Our target is the plasmid stabilization system protein from Leptonema illini: MKRYKFGEHARQELILTTKGYRAISASLSRRFVKEFQATLSTIRQFPEIGVQSYGGAQKFHLDVFKYTIVYIVLDDIVHIVAVAPQRKKPGYWKDRLRNIHQ

Our starting antibody Fv, with heavy and light chains each numbered sequentially, is: VH: QVQLVQSGAEVKKPGASVKVSCKASGYTLTDFDMHWVRQAPGQGLEWMGETANLIDLITYNEKFKGKATMTRDTSTSTAYMELSSLRSEDTAVYYCTIGDKSGVPLAYWGQGTLVTVSS VL: DIVMTQTPLSLSVTPGQPASISCRSSQSLLDSNGDSYLEWYLQKPGQSPKLLIYKASNRASGVPDRFSGSGSGTDFTLKISRVEAEDVGVYYCFQDLQLPFTFGQGTKLEIK

Modelled complex:
Amino acid sequence: MKRYKFGEHARQELILTTKGYRAISASLSRRFVKEFQATLSTIRQFPEIGVQSYGGAQKFHLDVFKYTIVYIVLDDIVHIVAVAPQRKKPGYWKDRLRNIHQ
Amino acid sequence: QVQLVQSGAEVKKPGASVKVSCKASGYTLTDFDMHWVRQAPGQGLEWMGETANLIDLITYNEKFKGKATMTRDTSTSTAYMELSSLRSEDTAVYYCTIGDKSGVPLAYWGQGTLVTVSS
Amino acid sequence: DIVMTQTPLSLSVTPGQPASISCRSSQSLLDSNGDSYLEWYLQKPGQSPKLLIYKASNRASGVPDRFSGSGSGTDFTLKISRVEAEDVGVYYCFQDLQLPFTFGQGTKLEIK
């Protein structure tokens, strides 16, 4: 499996989403996190699996939860760019790529 | 095989602190939520709190806020719980426990650590 | 906090006879997906608790089929169809739907 890193914005999106589900129930929050981990594990094992997008980034959807992992592979590391709600404006994360290419 | 090994029994005086360790093997600490559960002598089980290890999000049972501090060291796969300002009422066995990969809670348990607080 | 109430708190059973333990929650344990977030644990003398049943009715790996769980919402039952000597200990129900997670008081099972 490839190593991975959260971008700071992606980490905050994951924390906020997790807290949002926790306010509904602990079990719902736990199901979201487990699906996120499983999806990330799949990306780390098969980094090319995502749909190609802007700037060399790729997108791969969670199955049950309506979220997308936006990631880019640089130097054999999976960089998580966004944990995006599927209904959010496409490409809202594009400016985050500048920080990763540095 | 998942295994949780806790630090040994402690005897403390009132007002002291104690730090219980829980070393995990057979899994990656960030893949699981760690829980702490206490059992006073002759009493039932009581949930103390949880660390969501992926994002280091800690949730305490309100009863133990200010008493317990949960921390971790991912480089050694070790979770810690520190109890401060110990009183005789804090005498108990303290367990670390984790859920399984499918999200079933408290699936694997440490052996327990007896903390005795006496003058 | 969700209060979990077990009955009876103690029971003594002749080997080979059935046993039944009730757990009632002060609030529904149903999640939006239709599952009840109720577990049963057994703590044998001198041991750590071990998971028996999860989500009200699912046996954990390695648990004998004489153990069964039933119920939904607020009322739950653990049944042992034929009690064996190795079944002695304290049984706890536990809810993991809402924080703080809570246990029942425990039911001590003894052999007559």

Every structure and binding change here is a computed prediction rather than a measurement.

## Step 1: heavy I55->W + light D31->S

Heavy I55 rests against target L14, I15 and T18. Light D31 hydrogen-bonds to target S27 and forms a salt bridge with R31. Relative to the starting sequence, our first parent, this pair is likely very detrimental to binding. No reliable complex emerges. Tryptophan may crowd the helix, or the lost charge may matter, but we can't separate the two.

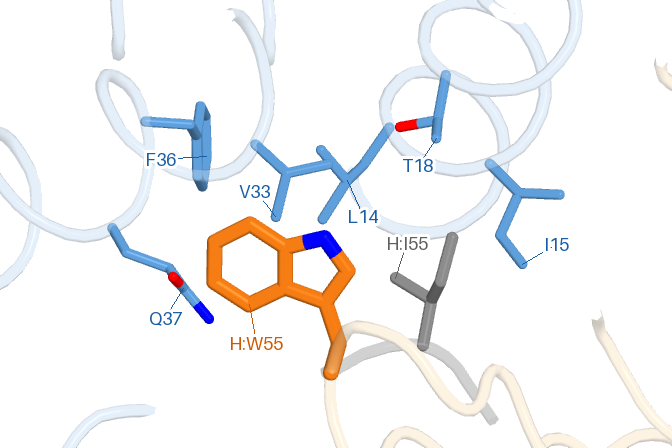
Heavy I55->W, old side chain gray and new orange, with target L14, I15, T18, V33, F36 and Q37 in blue. Only one of the repeated predictions is pictured each time, with dashes for its possible hydrogen bonds; the text follows the consensus of the predictions, so the two can differ.

## Step 2: heavy T59->N + light D96->W

Heavy T59 hydrogen-bonds to target R22. Light D96 holds target R30 through packing, a salt bridge and a backbone hydrogen bond. Compared with the parent sequence, these swaps seem to strongly disfavor the modelled complex. The antibody's placement becomes uncertain, and since each swap alters a contact with an arginine, either could be responsible.

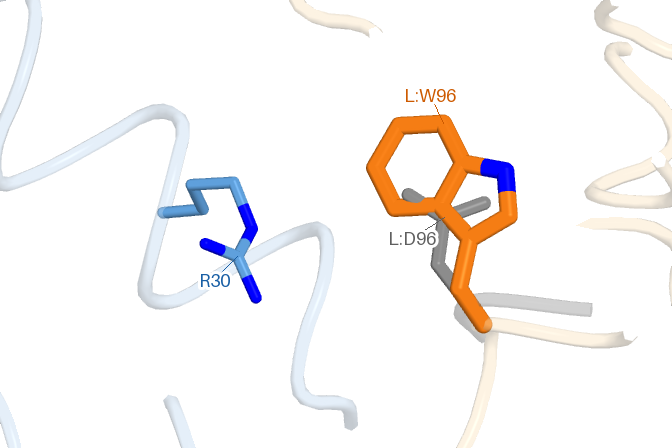
Light D96->W beside target R30.

## Step 3: heavy A52->G + heavy T59->Q

Both positions face target R22, which heavy A52 grazes and heavy T59 hydrogen-bonds. Incorporating the pair is predicted to reduce affinity sharply. We get no trustworthy structure to inspect. Glycine might loosen CDR-H2, or glutamine might fit poorly.

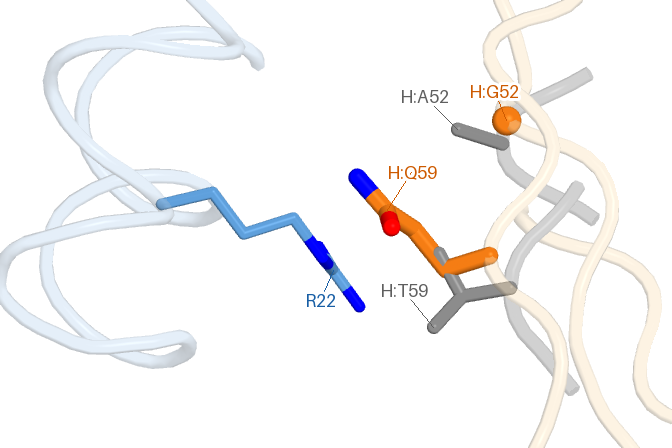
Heavy A52->G + heavy T59->Q around target R22.

## Step 4: heavy T59->Q

Now heavy T59, with its hydrogen bond to target R22, changes alone. What this does to predicted binding is reduce it greatly, so we still keep the starting sequence. Glutamine is enough to leave the complex unresolved, without the glycine. Asparagine also appeared in a poor variant, which suggests that compact, branched threonine fits here better than an amide.

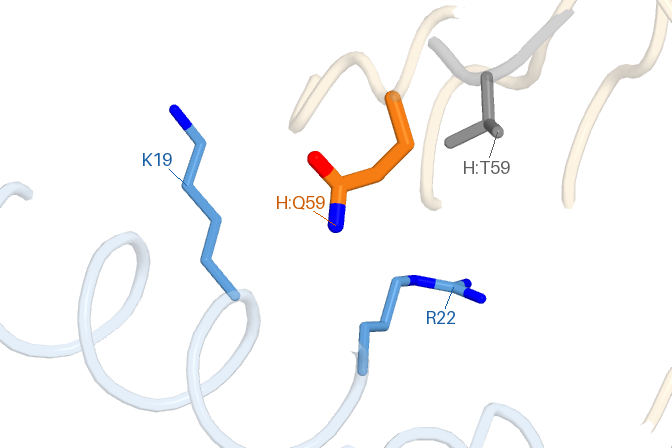
Heavy T59->Q near target K19 and R22.

## Step 5: light D96->S

This swap removes the CDR-L3 carboxylate that pairs with target R30. Under it, the interface is predicted to become stronger, and we have a new parent sequence.

Serine keeps the backbone hydrogen bond to R30 and trades the salt bridge for another hydrogen bond. Heavy P105 now lies against target R30, light S32 hydrogen-bonds to target R31, and light L97 adds a backbone bond to target S27. A smaller polar residue may let the surrounding loops settle closer, outweighing the lost charge pair.

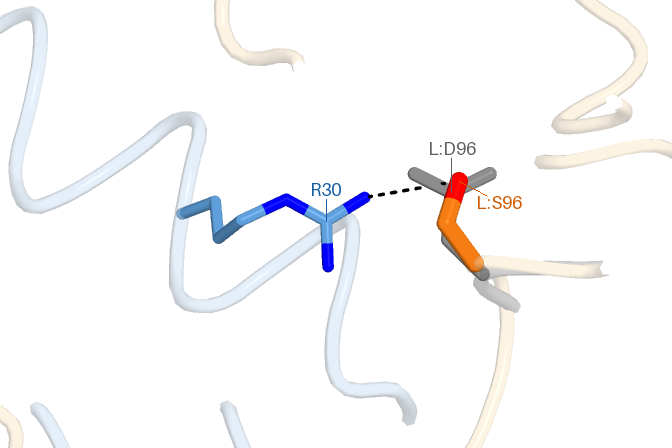
Light D96->S beside target R30.

## Step 6: light S96->D + light L97->A

Light S96, bonded to target R30, returns to aspartate. Light L97, whose backbone bonds to those of target A26 and S27, shrinks. The predicted effect on binding, judged against the parent sequence, is a large reduction. No dependable binding geometry remains. Our starting design formed a modelled interface with that aspartate, so suspicion also falls on alanine, perhaps too small to support the loop.

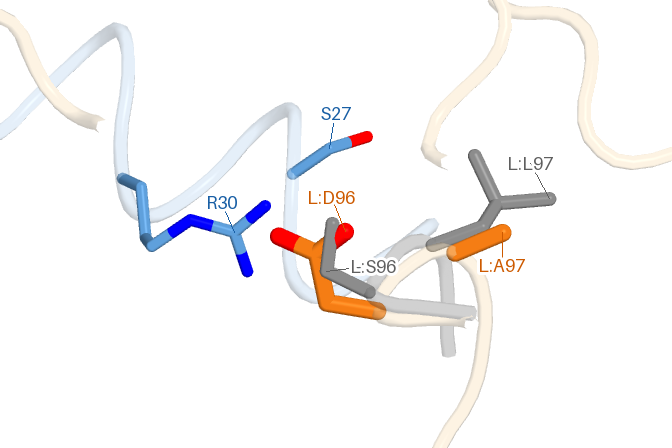
Light S96->D + light L97->A, overlaid on the earlier design's pose, with target S27 and R30.

## Step 7: heavy D31->L

Over in CDR-H1, heavy D31 makes a backbone hydrogen bond to target Q37. Leucine here is likely detrimental to binding, and the parent sequence stays. That bond survives. Heavy L57 takes over from light L99 against target R22, and heavy K101 loses its backbone bond to target K34. These scattered shifts don't clearly explain the decline.

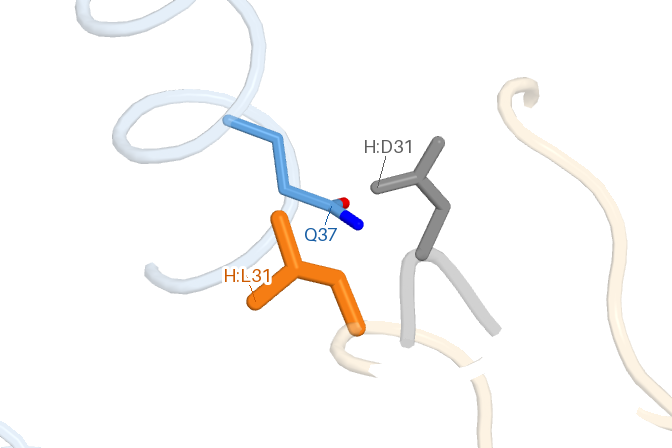
Heavy D31->L beside target Q37.

## Step 8: light L97->V

Light L97 meets target A26 and S27 backbone to backbone. Valine seems to favor formation of the modelled complex, so it joins light S96 in the parent sequence.

Both backbone bonds persist, and neighboring light Q98 now touches target S25 and hydrogen-bonds to the backbone of I24. Meanwhile, heavy K101 loses its bond to target K34, and light L99 leaves target A26. Valine, shorter than leucine but bulkier than alanine, may shape the loop to present its neighbor better.

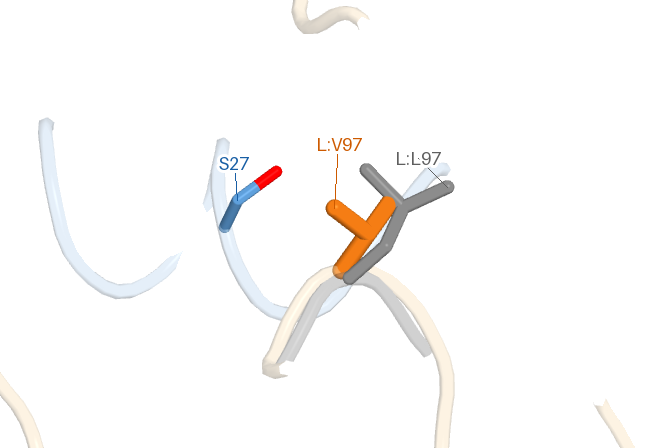
Light L97->V beside target S27.

## Step 9: heavy S102->D + light N33->D

Heavy S102 has no consistent partner, while light N33 leans on target R31. What this pair does to predicted binding is essentially nothing, and we keep neither swap.

Heavy D102 only brushes target K34. Target R31 gains a salt bridge from light D33 and a hydrogen bond from light Y37, and light D31 bonds to the backbone of target L28. But light V97 loses target S27 and light Q98 loses target S25, so gains and losses may cancel.

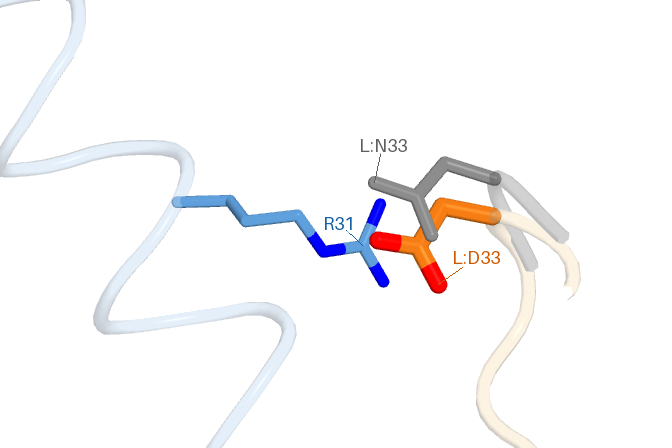
Light N33->D beside target R31.

## Step 10: light S96->Q

Light S96 holds target R30 through hydrogen bonds. With glutamine, the interface is expected to become weaker, so serine stays. Glutamine keeps those bonds and adds packing against R30, yet light V97 and Q98 lose target S27 and S25, respectively. Step 9 tolerated those losses, so they aren't a full explanation, but the result fits a preference for a small residue here.

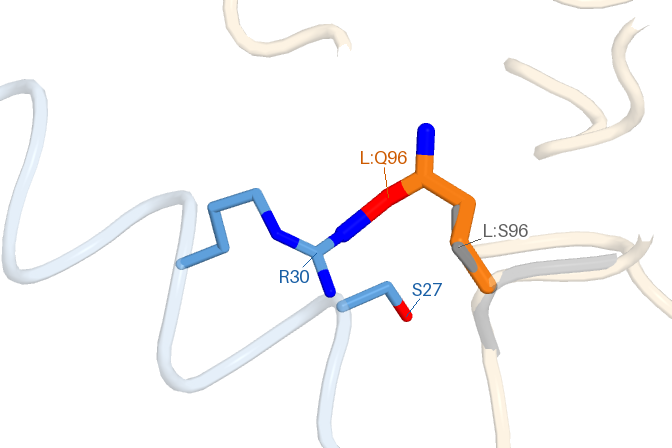
Light S96->Q with target S27 and R30.

## Step 11: heavy S102->R

Heavy S102 in CDR-H3, still without a steady contact, now takes a positive charge. The computed effect on binding is neutral, and the parent sequence stands. Arginine just skims target K34, and light V97 loses its backbone bond to target S27. With either charge tolerated, this side chain probably sits at the interface's edge.

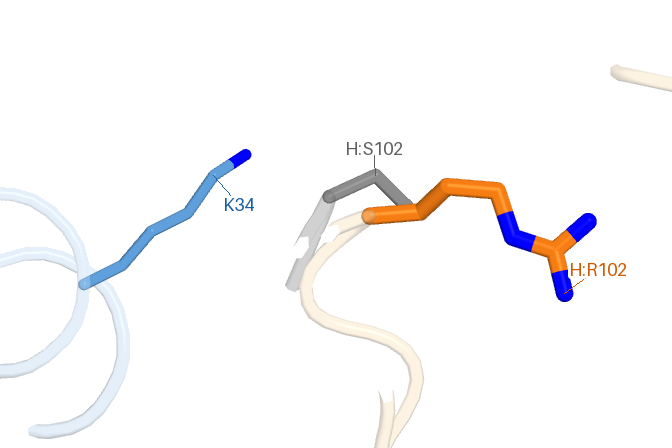
Heavy S102->R near target K34.

## Step 12: light N33->D

Here light N33, resting against target R31, changes by itself. Relative to the parent sequence, the swap is likely neutral for binding, and it isn't kept. The salt bridge to R31 appears again, as does light D31's bond to target L28, while CDR-L3 again loses contacts with target S25 and S27. Apparently a new salt bridge can be offset in another loop.

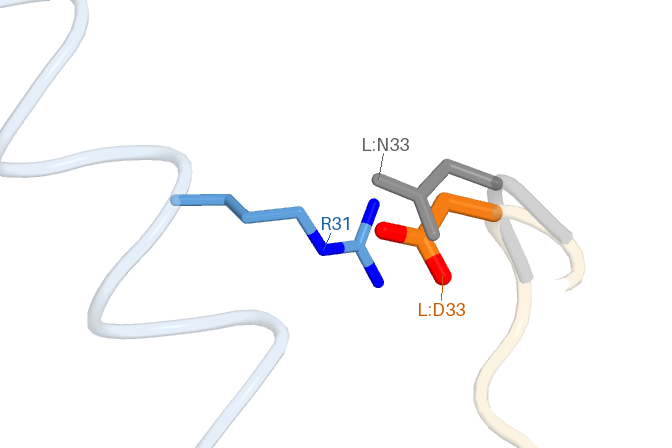
Light N33->D with target R31.

## Step 13: light D31->N

Light D31 hydrogen-bonds to target S27 and pairs with target R31. Asparagine keeps roughly its shape but removes the charge. This seems to strongly disfavor complex formation in the prediction. The antibody can't be placed reliably, so we have no new contacts to read. I'd infer that the negative charge matters here, which also fits step 1.

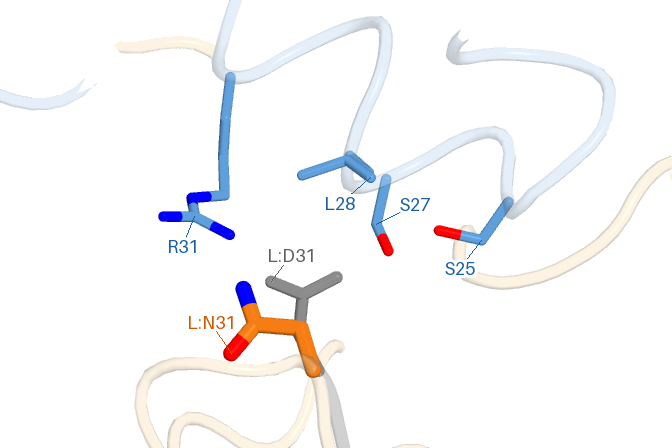
Light D31->N, overlaid on the earlier design's pose, with target S25, S27, L28 and R31.

## Step 14: heavy L54->F + light L99->D

Heavy L54 nestles among target F6, L14, F36 and Q37, while light L99 hardly reaches target R22 and A26. Incorporating both swaps is predicted to boost affinity, and both enter the parent sequence.

Phenylalanine keeps leucine's partners and adds target Y4 and L40, plausibly filling this largely hydrophobic patch better. Aspartate forms a salt bridge with target R22, against which heavy T59 now packs instead of hydrogen-bonding. Heavy I55 loses target I15, and light V97 loses target S27. Both swaps make chemical sense, but we can't credit either alone.

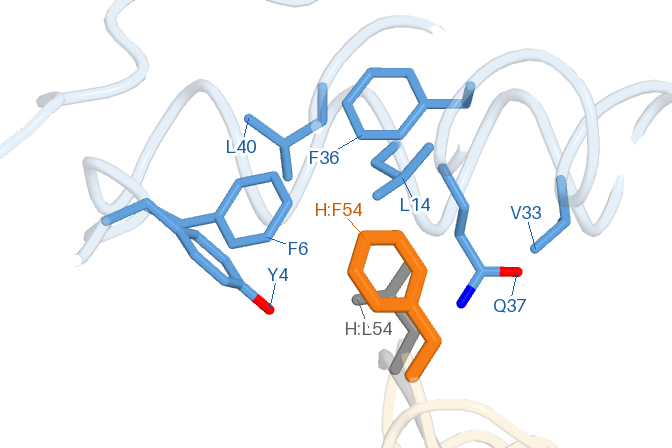
Heavy L54->F among target Y4, F6, L14, V33, F36, Q37 and L40.

## Step 15: light N33->Y + light S96->Q

Light N33 lies against target R31, and light S96 hydrogen-bonds to target R30. What enlarging both does to predicted binding is reduce it.

Both retain their contacts, and glutamine adds packing against R30. Target R31 gains bonds to light D35 and Y37 but loses light S32, while light D31 and Q98 lose target S27 and S25. Glutamine was unfavorable alone, so it probably contributes; tyrosine's share is unknown.

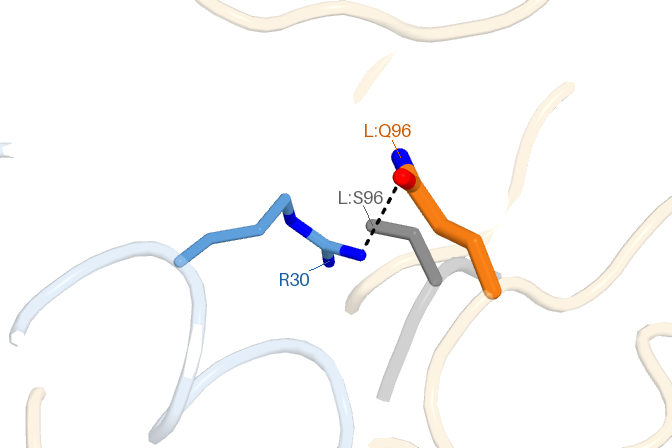
Light S96->Q beside target R30.

## What the predictions favor

Our best design comes from step 14 and carries heavy L54->F + light D96->S + light L97->V + light L99->D: VH: QVQLVQSGAEVKKPGASVKVSCKASGYTLTDFDMHWVRQAPGQGLEWMGETANFIDLITYNEKFKGKATMTRDTSTSTAYMELSSLRSEDTAVYYCTIGDKSGVPLAYWGQGTLVTVSS VL: DIVMTQTPLSLSVTPGQPASISCRSSQSLLDSNGDSYLEWYLQKPGQSPKLLIYKASNRASGVPDRFSGSGSGTDFTLKISRVEAEDVGVYYCFQSVQDPFTFGQGTKLEIK

Its interface is confidently modelled, and its predicted binding is far better than where we began.

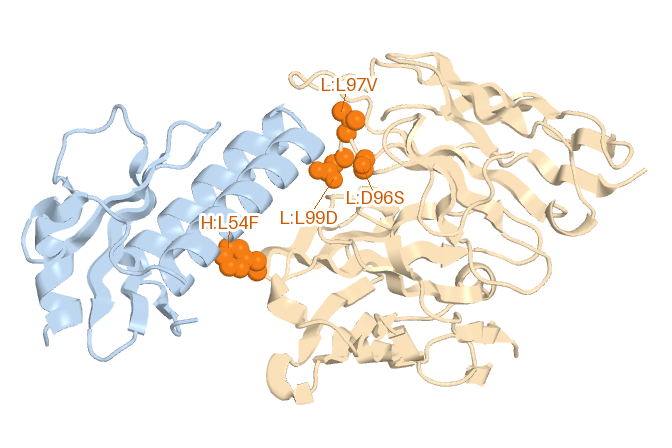
The final complex, target pale blue and antibody pale orange, with side chains changed from the start as orange spheres.

So what does this target want? The predictions favor hydrophobic side chains on CDR-H2: phenylalanine at heavy 54 against the patch around target F6 and F36, with heavy I55 and L57 along the adjoining helix.

They also favor a different treatment for each of three target arginines. R22 takes two acids, heavy E50 and light D99, beside compact heavy T59, though D99 was only tested together with heavy F54. R31 takes the negative charge of light D31. R30 prefers small, polar serine at light 96, with light V97 and Q98 bonding to the target's backbone nearby.

Finally, the predictions argue against glutamine at heavy 59 or light 96, leucine at heavy 31, and neutralizing light 31. Tryptophan at heavy 55 or light 96 and alanine at light 97 are suspect, though seen only in pairs. Extra charge at light 33 or heavy 102 brings no expected gain.